The problem at this site was to cover a shallow-looking mix of nonpolar side chains and a proline- and glycine-rich loop while accommodating the hydroxyl and acidic groups among them. The target was a LysM peptidoglycan-binding domain-containing protein from Streptomycetaceae, and the binder was a two-helix minibinder of 71 residues. All structures and effects on binding were computed, not measured.

Target: MGTEGAYYIVETGDTLYELAQRFGTTVEQLQAWNNIPDPNKIKVGQRLIVRQDQSGYIPFPGAGWFKSQPNSPIISMMGVRLIEEGCSEYGPGGPPSQWNPQHRDSYAMWQRKLGYRGTDADGWPGEKSWTKLRVPSSEVYA

Starting binder: MKKKKLSSKDRRRRRRRALREFFRWFANQRKMHYDQAKRNGKSPKQIARILRRLTKLFIRLLRVFYRQFLQ

A model of the two together, with the target as the first chain:
Amino acid sequence: MGTEGAYYIVETGDTLYELAQRFGTTVEQLQAWNNIPDPNKIKVGQRLIVRQDQSGYIPFPGAGWFKSQPNSPIISMMGVRLIEEGCSEYGPGGPPSQWNPQHRDSYAMWQRKLGYRGTDADGWPGEKSWTKLRVPSSEVYA
Amino acid sequence: MKKKKLSSKDRRRRRRRALREFFRWFANQRKMHYDQAKRNGKSPKQIARILRRLTKLFIRLLRVFYRQFLQ
């Protein structure tokens, strides 16, 4: 449970150099995964991707991240994948990068497609359904 | 409640609006990914590759969009 997932929350005194050593990666890779052009500009509480899965897909960001109603390219790419899977409540304007009720409704369709029901298909992403959705990182599209 | 009684002019107007919304969304996606790539220090060649792949995705999504909104 301790080093769970591909995400880490920056604490007081952390540097990308120390985190790169800790997680067996490089400063350059942490910068690429996290869109950090200046390696000296990270903030306490910042969520960092500290590794990718084998396929280059975005790892599950955590339930709390979705509940914060984030604005991120990850959200719009999630919506793209939901559309491709036939799980779309989006209008003709496509999935925006801001989490909104359409994202929740569309994700519930995906959960139901996977066989989840009731509270397990409430539109809030979970790790198993997220992993099966195969949301690509910018590196895969690049 | 007025449903399913659209004239040919009304259908064309709805199609044009839907297409405008989709193209606006795609333009926003291109800008967001371009800006992200620039912030990440990507070369012009890497940026071109990212945008080409995004365009391929747009074309694929347009086919799904057509089935949902344009028929």
């Amino acid at each position: 449970m301790g080093t769970e997932g591909a995400y880490y929350i920056v604490e007081t005194g952390d540097t990308l150099y120390e985190l790169a050593q800790r997680f067996g990666t490089t400063v350059e890779q942490l910068q690429a995964w996290n869109n950090i052009p200046d390696p000296n500009k990270i903030k306490v509480g910042q969520r960092l991707i500290v590794r990718q899965d084998q396929s280059g897909y975005i790892p599950f960001p955590g339930a709390g991240w979705f509940k914060s109603q984030p604005n991120s390219p990850i959200i719009s790419m999630m919506g793209v994948r939901l559309i491709e899977e036939g799980c779309s409540e989006y209008g003709p304007g496509g999935p925006p990068s801001q989490w909104n009720p359409q994202h929740r409704d569309s994700y519930a369709m995906w959960q139901r497609k996977l066989g989840y029901r009731g509270t397990d298909a409430d539109g809030w992403p979970g790790e198993k359904s997220w992993t099966k959705l195969r949301v690509p990182s910018s590196e895969v599209y690049a | 409640m007025k449903k399913k009684k659209l004239s040919s002019k009304d259908r064309r107007r709805r199609r044009r609006r839907a297409l405008r919304e989709f193209f606006r969304w795609f333009a926003n996606q291109r800008k967001m990914h371009y800006d992200q790539a620039k912030r990440n220090g990507k070369s012009p060649k890497q940026i071109a590759r990212i945008l080409r792949r995004l365009t391929k995705l747009f074309i694929r999504l347009l086919r799904v969009f057509y089935r949902q909104f344009l028929q």

Each mutant was made from, and compared with, the best design so far, called the parent.

## Mutant 1: W25L+R53L

W25L+R53L was flagged as sharply down in predicted affinity. In the parent's first helix, W25 lay against target V80 and G93 to P95, hydrogen-bonding to the P95 backbone. In the second, R53 rested on target Y141. Leucine lacks tryptophan's broad ring and donor, a plausible cost, but the mutant could not be placed reliably and neither replacement was isolated.

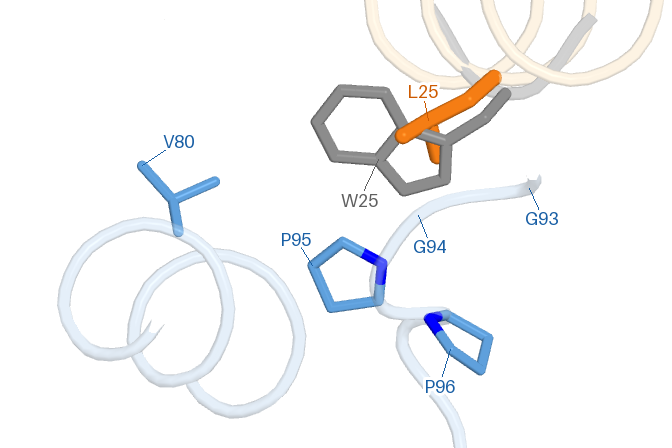
W25L overlaid on the parent's pose near target V80 and G93 to P96, with the old side chain gray, the new one orange and target residues blue. Here and below, any dashes link polar atoms that lie close in one sampled model; the description keeps to bonds found in a majority of the models.

## Mutant 2: M32F+H33N

The thing to know about M32F+H33N is that it greatly weakened the modelled interaction. In the first helix, M32 had contacted target P73 and S97, while H33 grazed target M77. No trustworthy pose emerged, so contacts could not explain the loss.

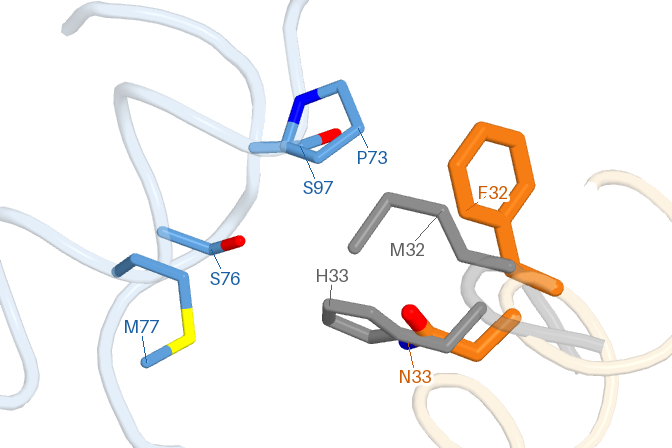
M32F+H33N overlaid on the parent's pose near target P73, S76, M77 and S97.

## Mutant 3: A18R+H33R

Against the parent, A18R+H33R lost on predicted affinity. R18, in the first helix, kept alanine's contact with target P92, and R33 only brushed target P73, S76 and M77. Neither new charge found an acidic partner, which may have counted against them.

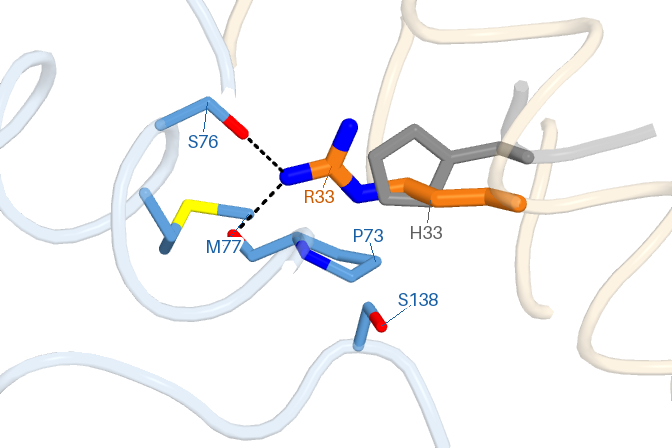
H33R beside target P73, S76, M77 and S138.

## Mutant 4: A18H+Q36Y

For A18H+Q36Y, the computed binding result was rough parity with the parent. H18 still met target P92. Y36, late in the first helix, settled against target P73, which glutamine had only skimmed, but this brought no evident benefit. The parent stayed.

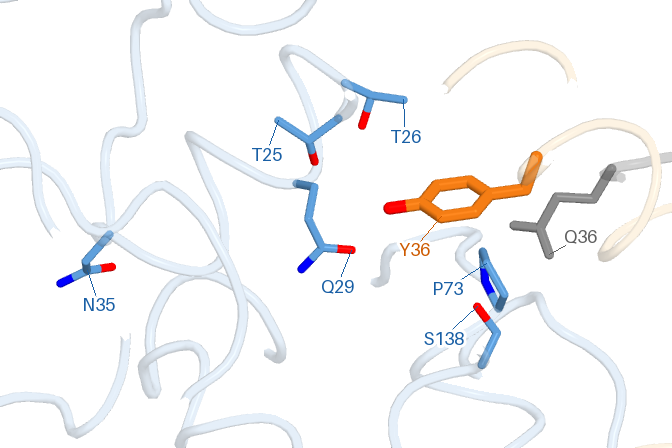
Q36Y with target N35, P73 and S138.

## Mutant 5: R13A+R53F

R13A+R53F came out up in predicted affinity and became the parent. Position 13 had no stable target contact before or after. Where R53 had reached only target Y141, F53 also lay against M77, P136, S138 and A142. Binder H33 and Q36 gained hydrogen bonds to target S138 and E139 respectively, while binder K42 lost its salt bridge to E139. A ring suiting this largely nonpolar patch was the likelier cause, though untested alone.

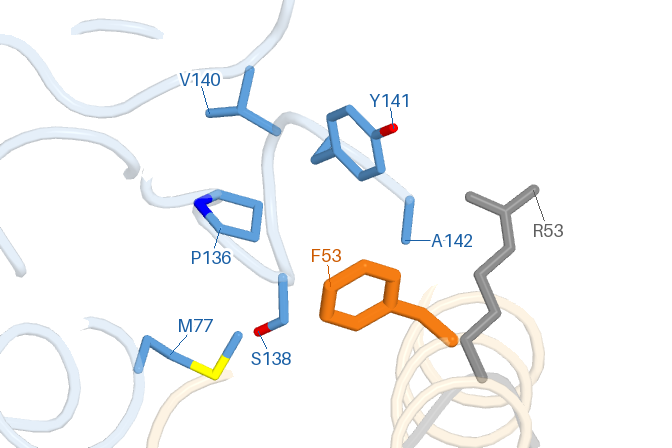
R53F among target M77, P136, S138, Y141 and A142.

## Mutant 6: A18H+F53Y

A18H+F53Y strengthened the modelled interaction, and both replacements were carried forward. H18 stayed on target P92. Y53 retained target M77, S138 and Y141 but left P136 and A142, and binder Q46 picked up A142. Binder F65 slipped off target P92. These exchanges did not clearly explain the gain.

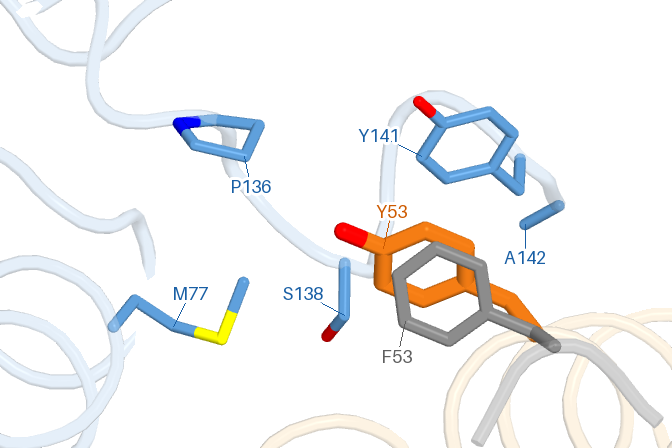
F53Y with target M77, P136, S138, Y141 and A142.

## Mutant 7: M32F+Q36Y

M32F+Q36Y lost to the parent on expected affinity. F32 added target N71 and S72 to methionine's contacts, and Y36 traded target E139 for P73. Binder H33 and N40 lost their hydrogen bonds to target S138 and E139, so the extra bulk may have displaced useful polar pairings.

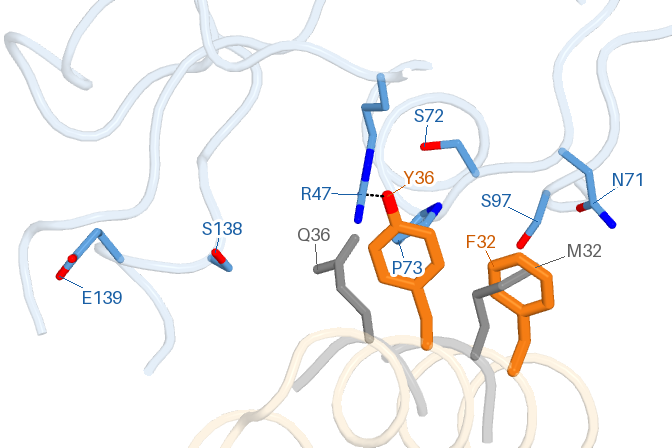
M32F+Q36Y near target N71, S72, P73, S97 and E139.

## Mutant 8: E21A+Y53F

Computed binding for E21A+Y53F was about level with the parent, which was retained. Shortening E21 in the first helix left only a glancing contact with target P92, while F53 exchanged target M77 for P136. Neither the glutamate nor the tyrosine hydroxyl seemed essential here, unless their effects cancelled.

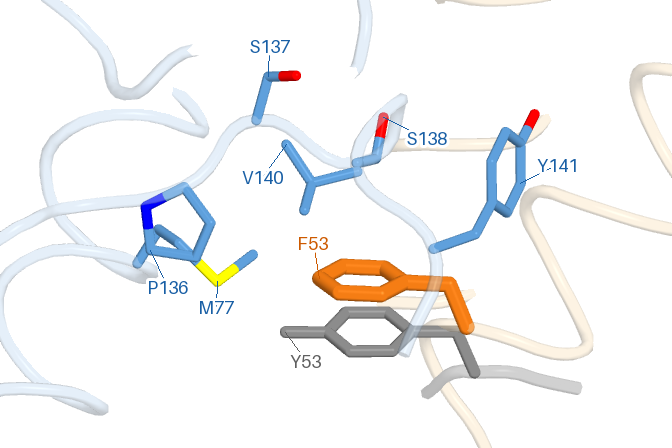
Y53F beside target M77, P136, S138 and Y141.

## Mutant 9: M32F+L57V

The affinity prediction for M32F+L57V was steeply down. F32 again spread onto target N71 and S72. In the second helix, L57 had spanned target M77 and V80, but the shorter valine reached only V80. Thinner packing at the nonpolar center may have compounded a poor fit at 32.

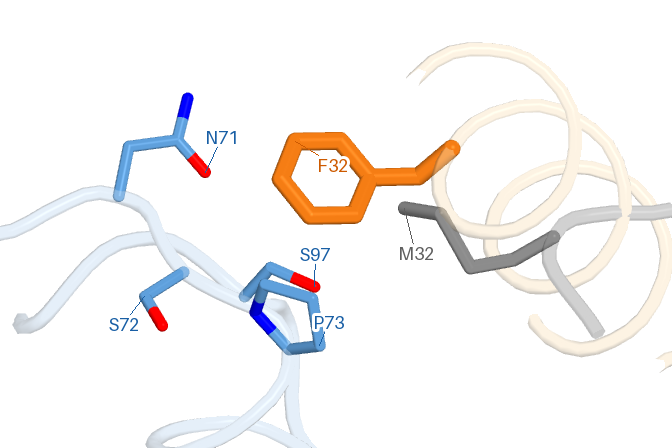
M32F against target N71, S72, P73 and S97.

## Mutant 10: E21A+H33N

What mattered about E21A+H33N was that it weakened the predicted interaction. A21 again largely withdrew from target P92. N33 preserved histidine's hydrogen bond to target S138 but gave up its packing against P73, M77 and S138. Since E21A had been tolerated in mutant 8, the missing histidine ring was the stronger suspect.

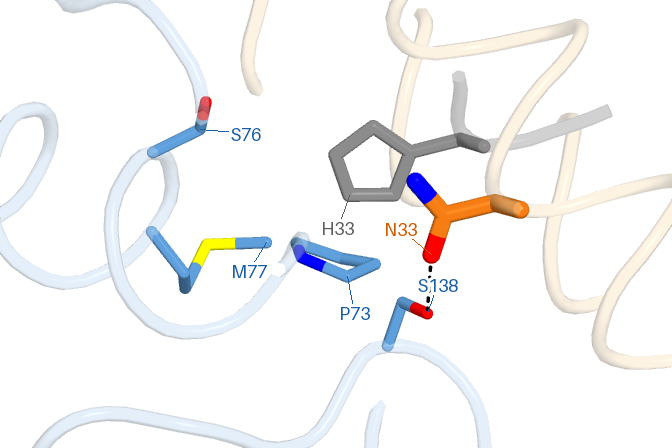
H33N near target P73, S76, M77 and S138.

## Mutant 11: M32F+H33N

Against the present parent, M32F+H33N lost heavily on modelled affinity. The binder shifted, leaving F32 on target P73 alone and N33 just grazing target Y141, without histidine's bond to S138. Binder N40 and K42 also let go of target E139. Together the replacements appeared to unseat this end of the first helix.

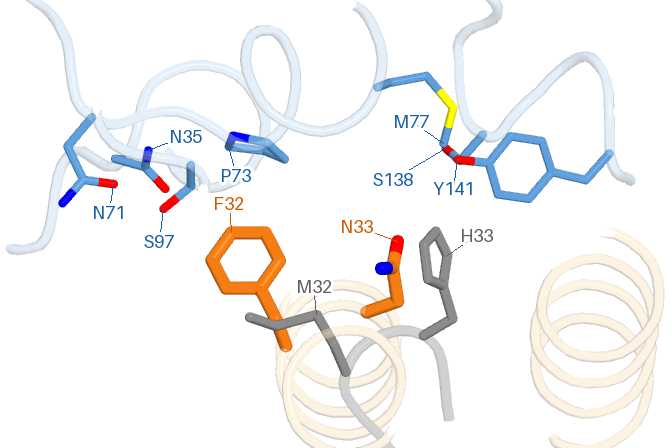
M32F+H33N with target P73, M77, S97, S138 and Y141.

## Mutant 12: M32Y+Y53F

For M32Y+Y53F, predicted binding showed a large loss relative to the parent. In a shifted pose, Y32 left target P73 and S97 for N71, while F53 added P73. Binder W25 lost target V80, and binder H33 lost target M77 and its bond to S138. Y53F had been tolerated in mutant 8, so the ring at 32 looked more suspect.

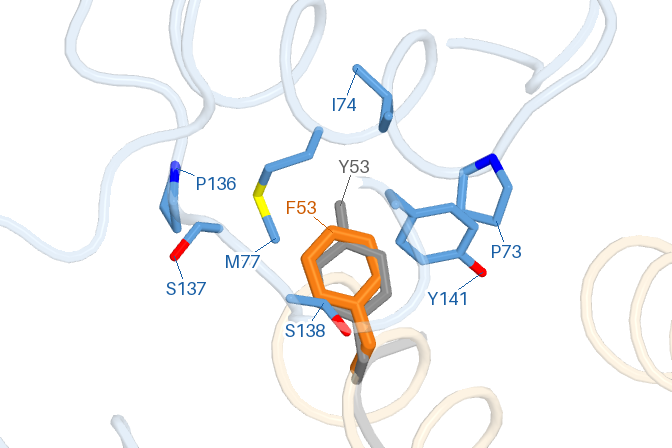
Y53F near target P73, M77, S138 and Y141, with the parent overlaid on the new pose.

## Mutant 13: R49M+L61Y

R49M+L61Y, both in the second helix, registered far down in computed affinity. M49 gave up arginine's contact with target A142. Y61 extended beyond target V80 to I83 and P95, but binder L57 lost V80 and binder F65 lost I83. The larger, more polar side chain may have crowded its neighbors off the nonpolar surface.

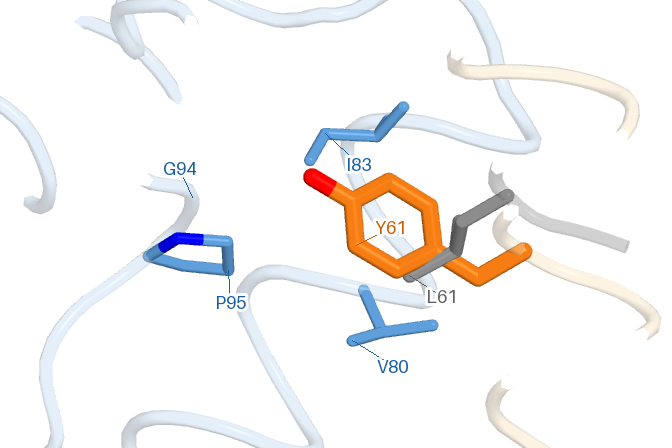
L61Y against target V80, I83, G94 and P95.

## Mutant 14: Q36N+R60K

Q36N+R60K weakened the expected interaction. K60, in the second helix, maintained arginine's salt bridge to target E84, whereas the shorter N36 no longer reached target E139. The binder moved, and its H33 lost target P73 and S138. Reduced reach at 36 was a possible cause, though not isolated.

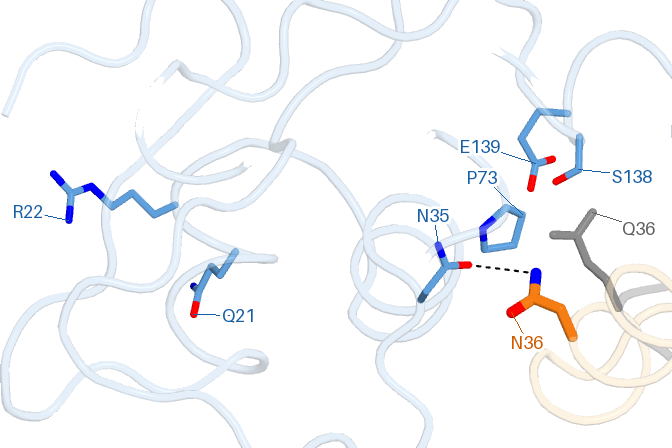
Q36N near target P73, S138 and E139.

## Mutant 15: Q29F+V64I

Against the parent, Q29F+V64I won on predicted affinity and was carried forward. In the first helix, F29 replaced glutamine's hydrogen bond to target S76 with packing across S76, M77 and V80. In the second, I64 reached target I83, which valine had not steadily touched in the parent. As the pose shifted, binder F22 regained a backbone hydrogen bond to target P92, while binder H33 and N40 lost their bonds to target S138 and E139. Fuller nonpolar coverage, from either or both replacements, probably outweighed those losses.

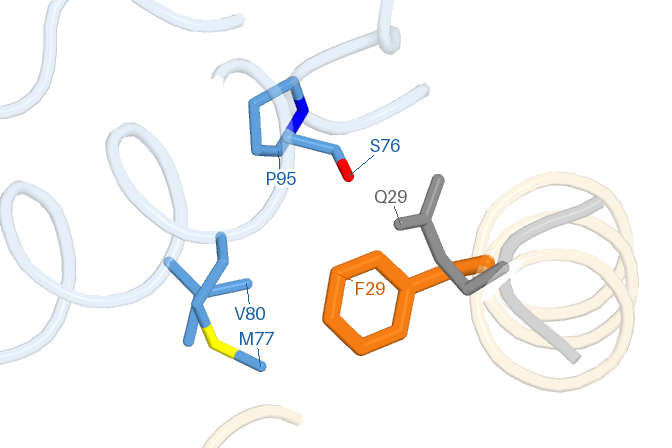
Q29F over target S76, M77, V80 and P95.

## Mutant 16: N40K+F69D

For N40K+F69D, the modelled binding result was a loss. K40, ending the first helix, formed a salt bridge to target E139 where asparagine had no lasting contact. Near the binder's C-terminus, D69 abandoned phenylalanine's hold on target G91 and P92, and binder F65 also left P92. The new ion pair apparently could not repay uncovering the loop.

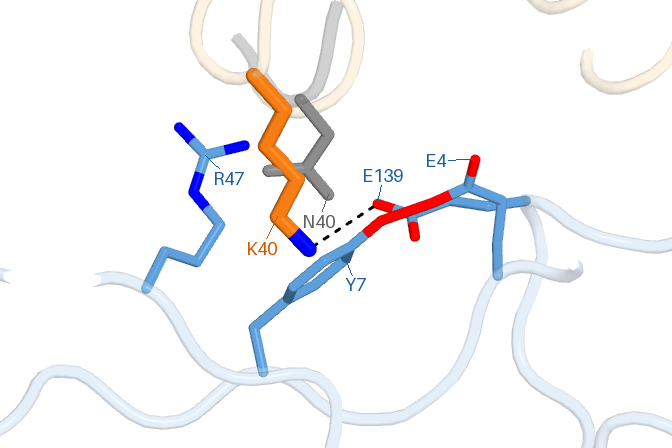
N40K with target E4, Y7, R47 and E139.

## Mutant 17: H33N+Y53F

Predicted affinity for H33N+Y53F was down. H33 had by now been lying against target P73 and M77 and hydrogen-bonding to S76, and N33 kept none of this. F53 lost tyrosine's contact with target Y141 and only skimmed M77. Either loss could have contributed.

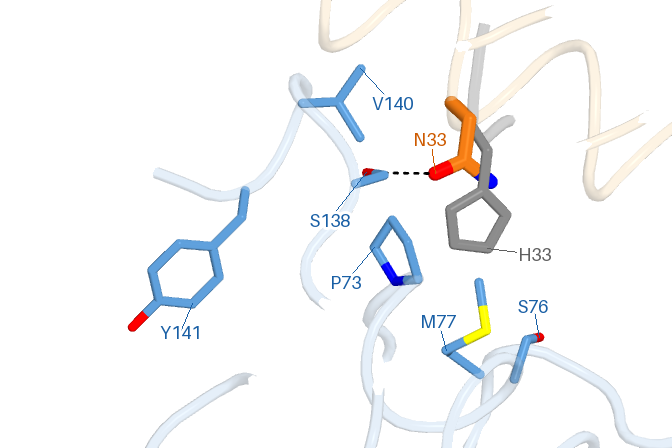
H33N near target P73, S76, M77 and S138.

## The final design and the site

The best design was mutant 15, carrying R13A+A18H+Q29F+R53Y+V64I. Its interface was modelled with confidence, and its predicted binding was far better than the starting binder's.

Final binder: MKKKKLSSKDRRARRRRHLREFFRWFANFRKMHYDQAKRNGKSPKQIARILRYLTKLFIRLLRIFYRQFLQ

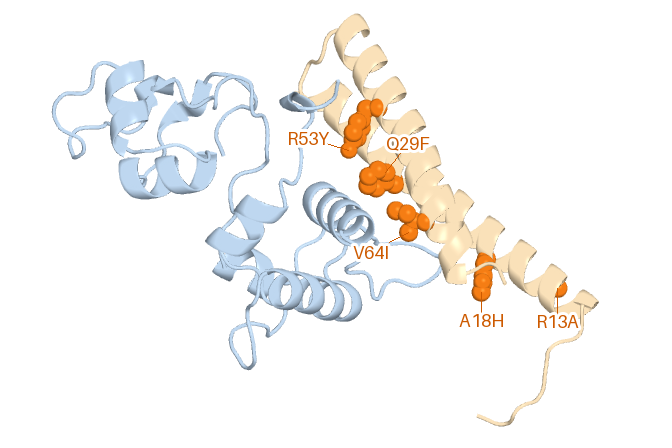
The final complex, with the target pale blue, the binder pale orange and side chains differing from the start as orange spheres.

The predictions favored continuous nonpolar cover of target M77, V80 and I83, supplied by binder F29, L57, L61 and I64. They also favored aromatic side chains along the target's G91 to P95 loop: binder W25, F65 and F69, with backbone hydrogen bonds from W25's ring and F22's main chain. Near target Y141, phenylalanine or tyrosine at binder position 53 featured in improved designs.

Beside target P73, the predictions favored keeping binder M32 and H33. Every mutant with an aromatic residue at 32, or asparagine or arginine at 33, fared worse, though each carried a second replacement. Binder R60 and K42 paired with target E84 and E139 in the final model, but an added salt bridge did not rescue a mutant that lost loop packing. On the same paired evidence, the changes to avoid were smaller side chains at binder positions 25, 36 and 57, tyrosine at 61 and an acid at 69.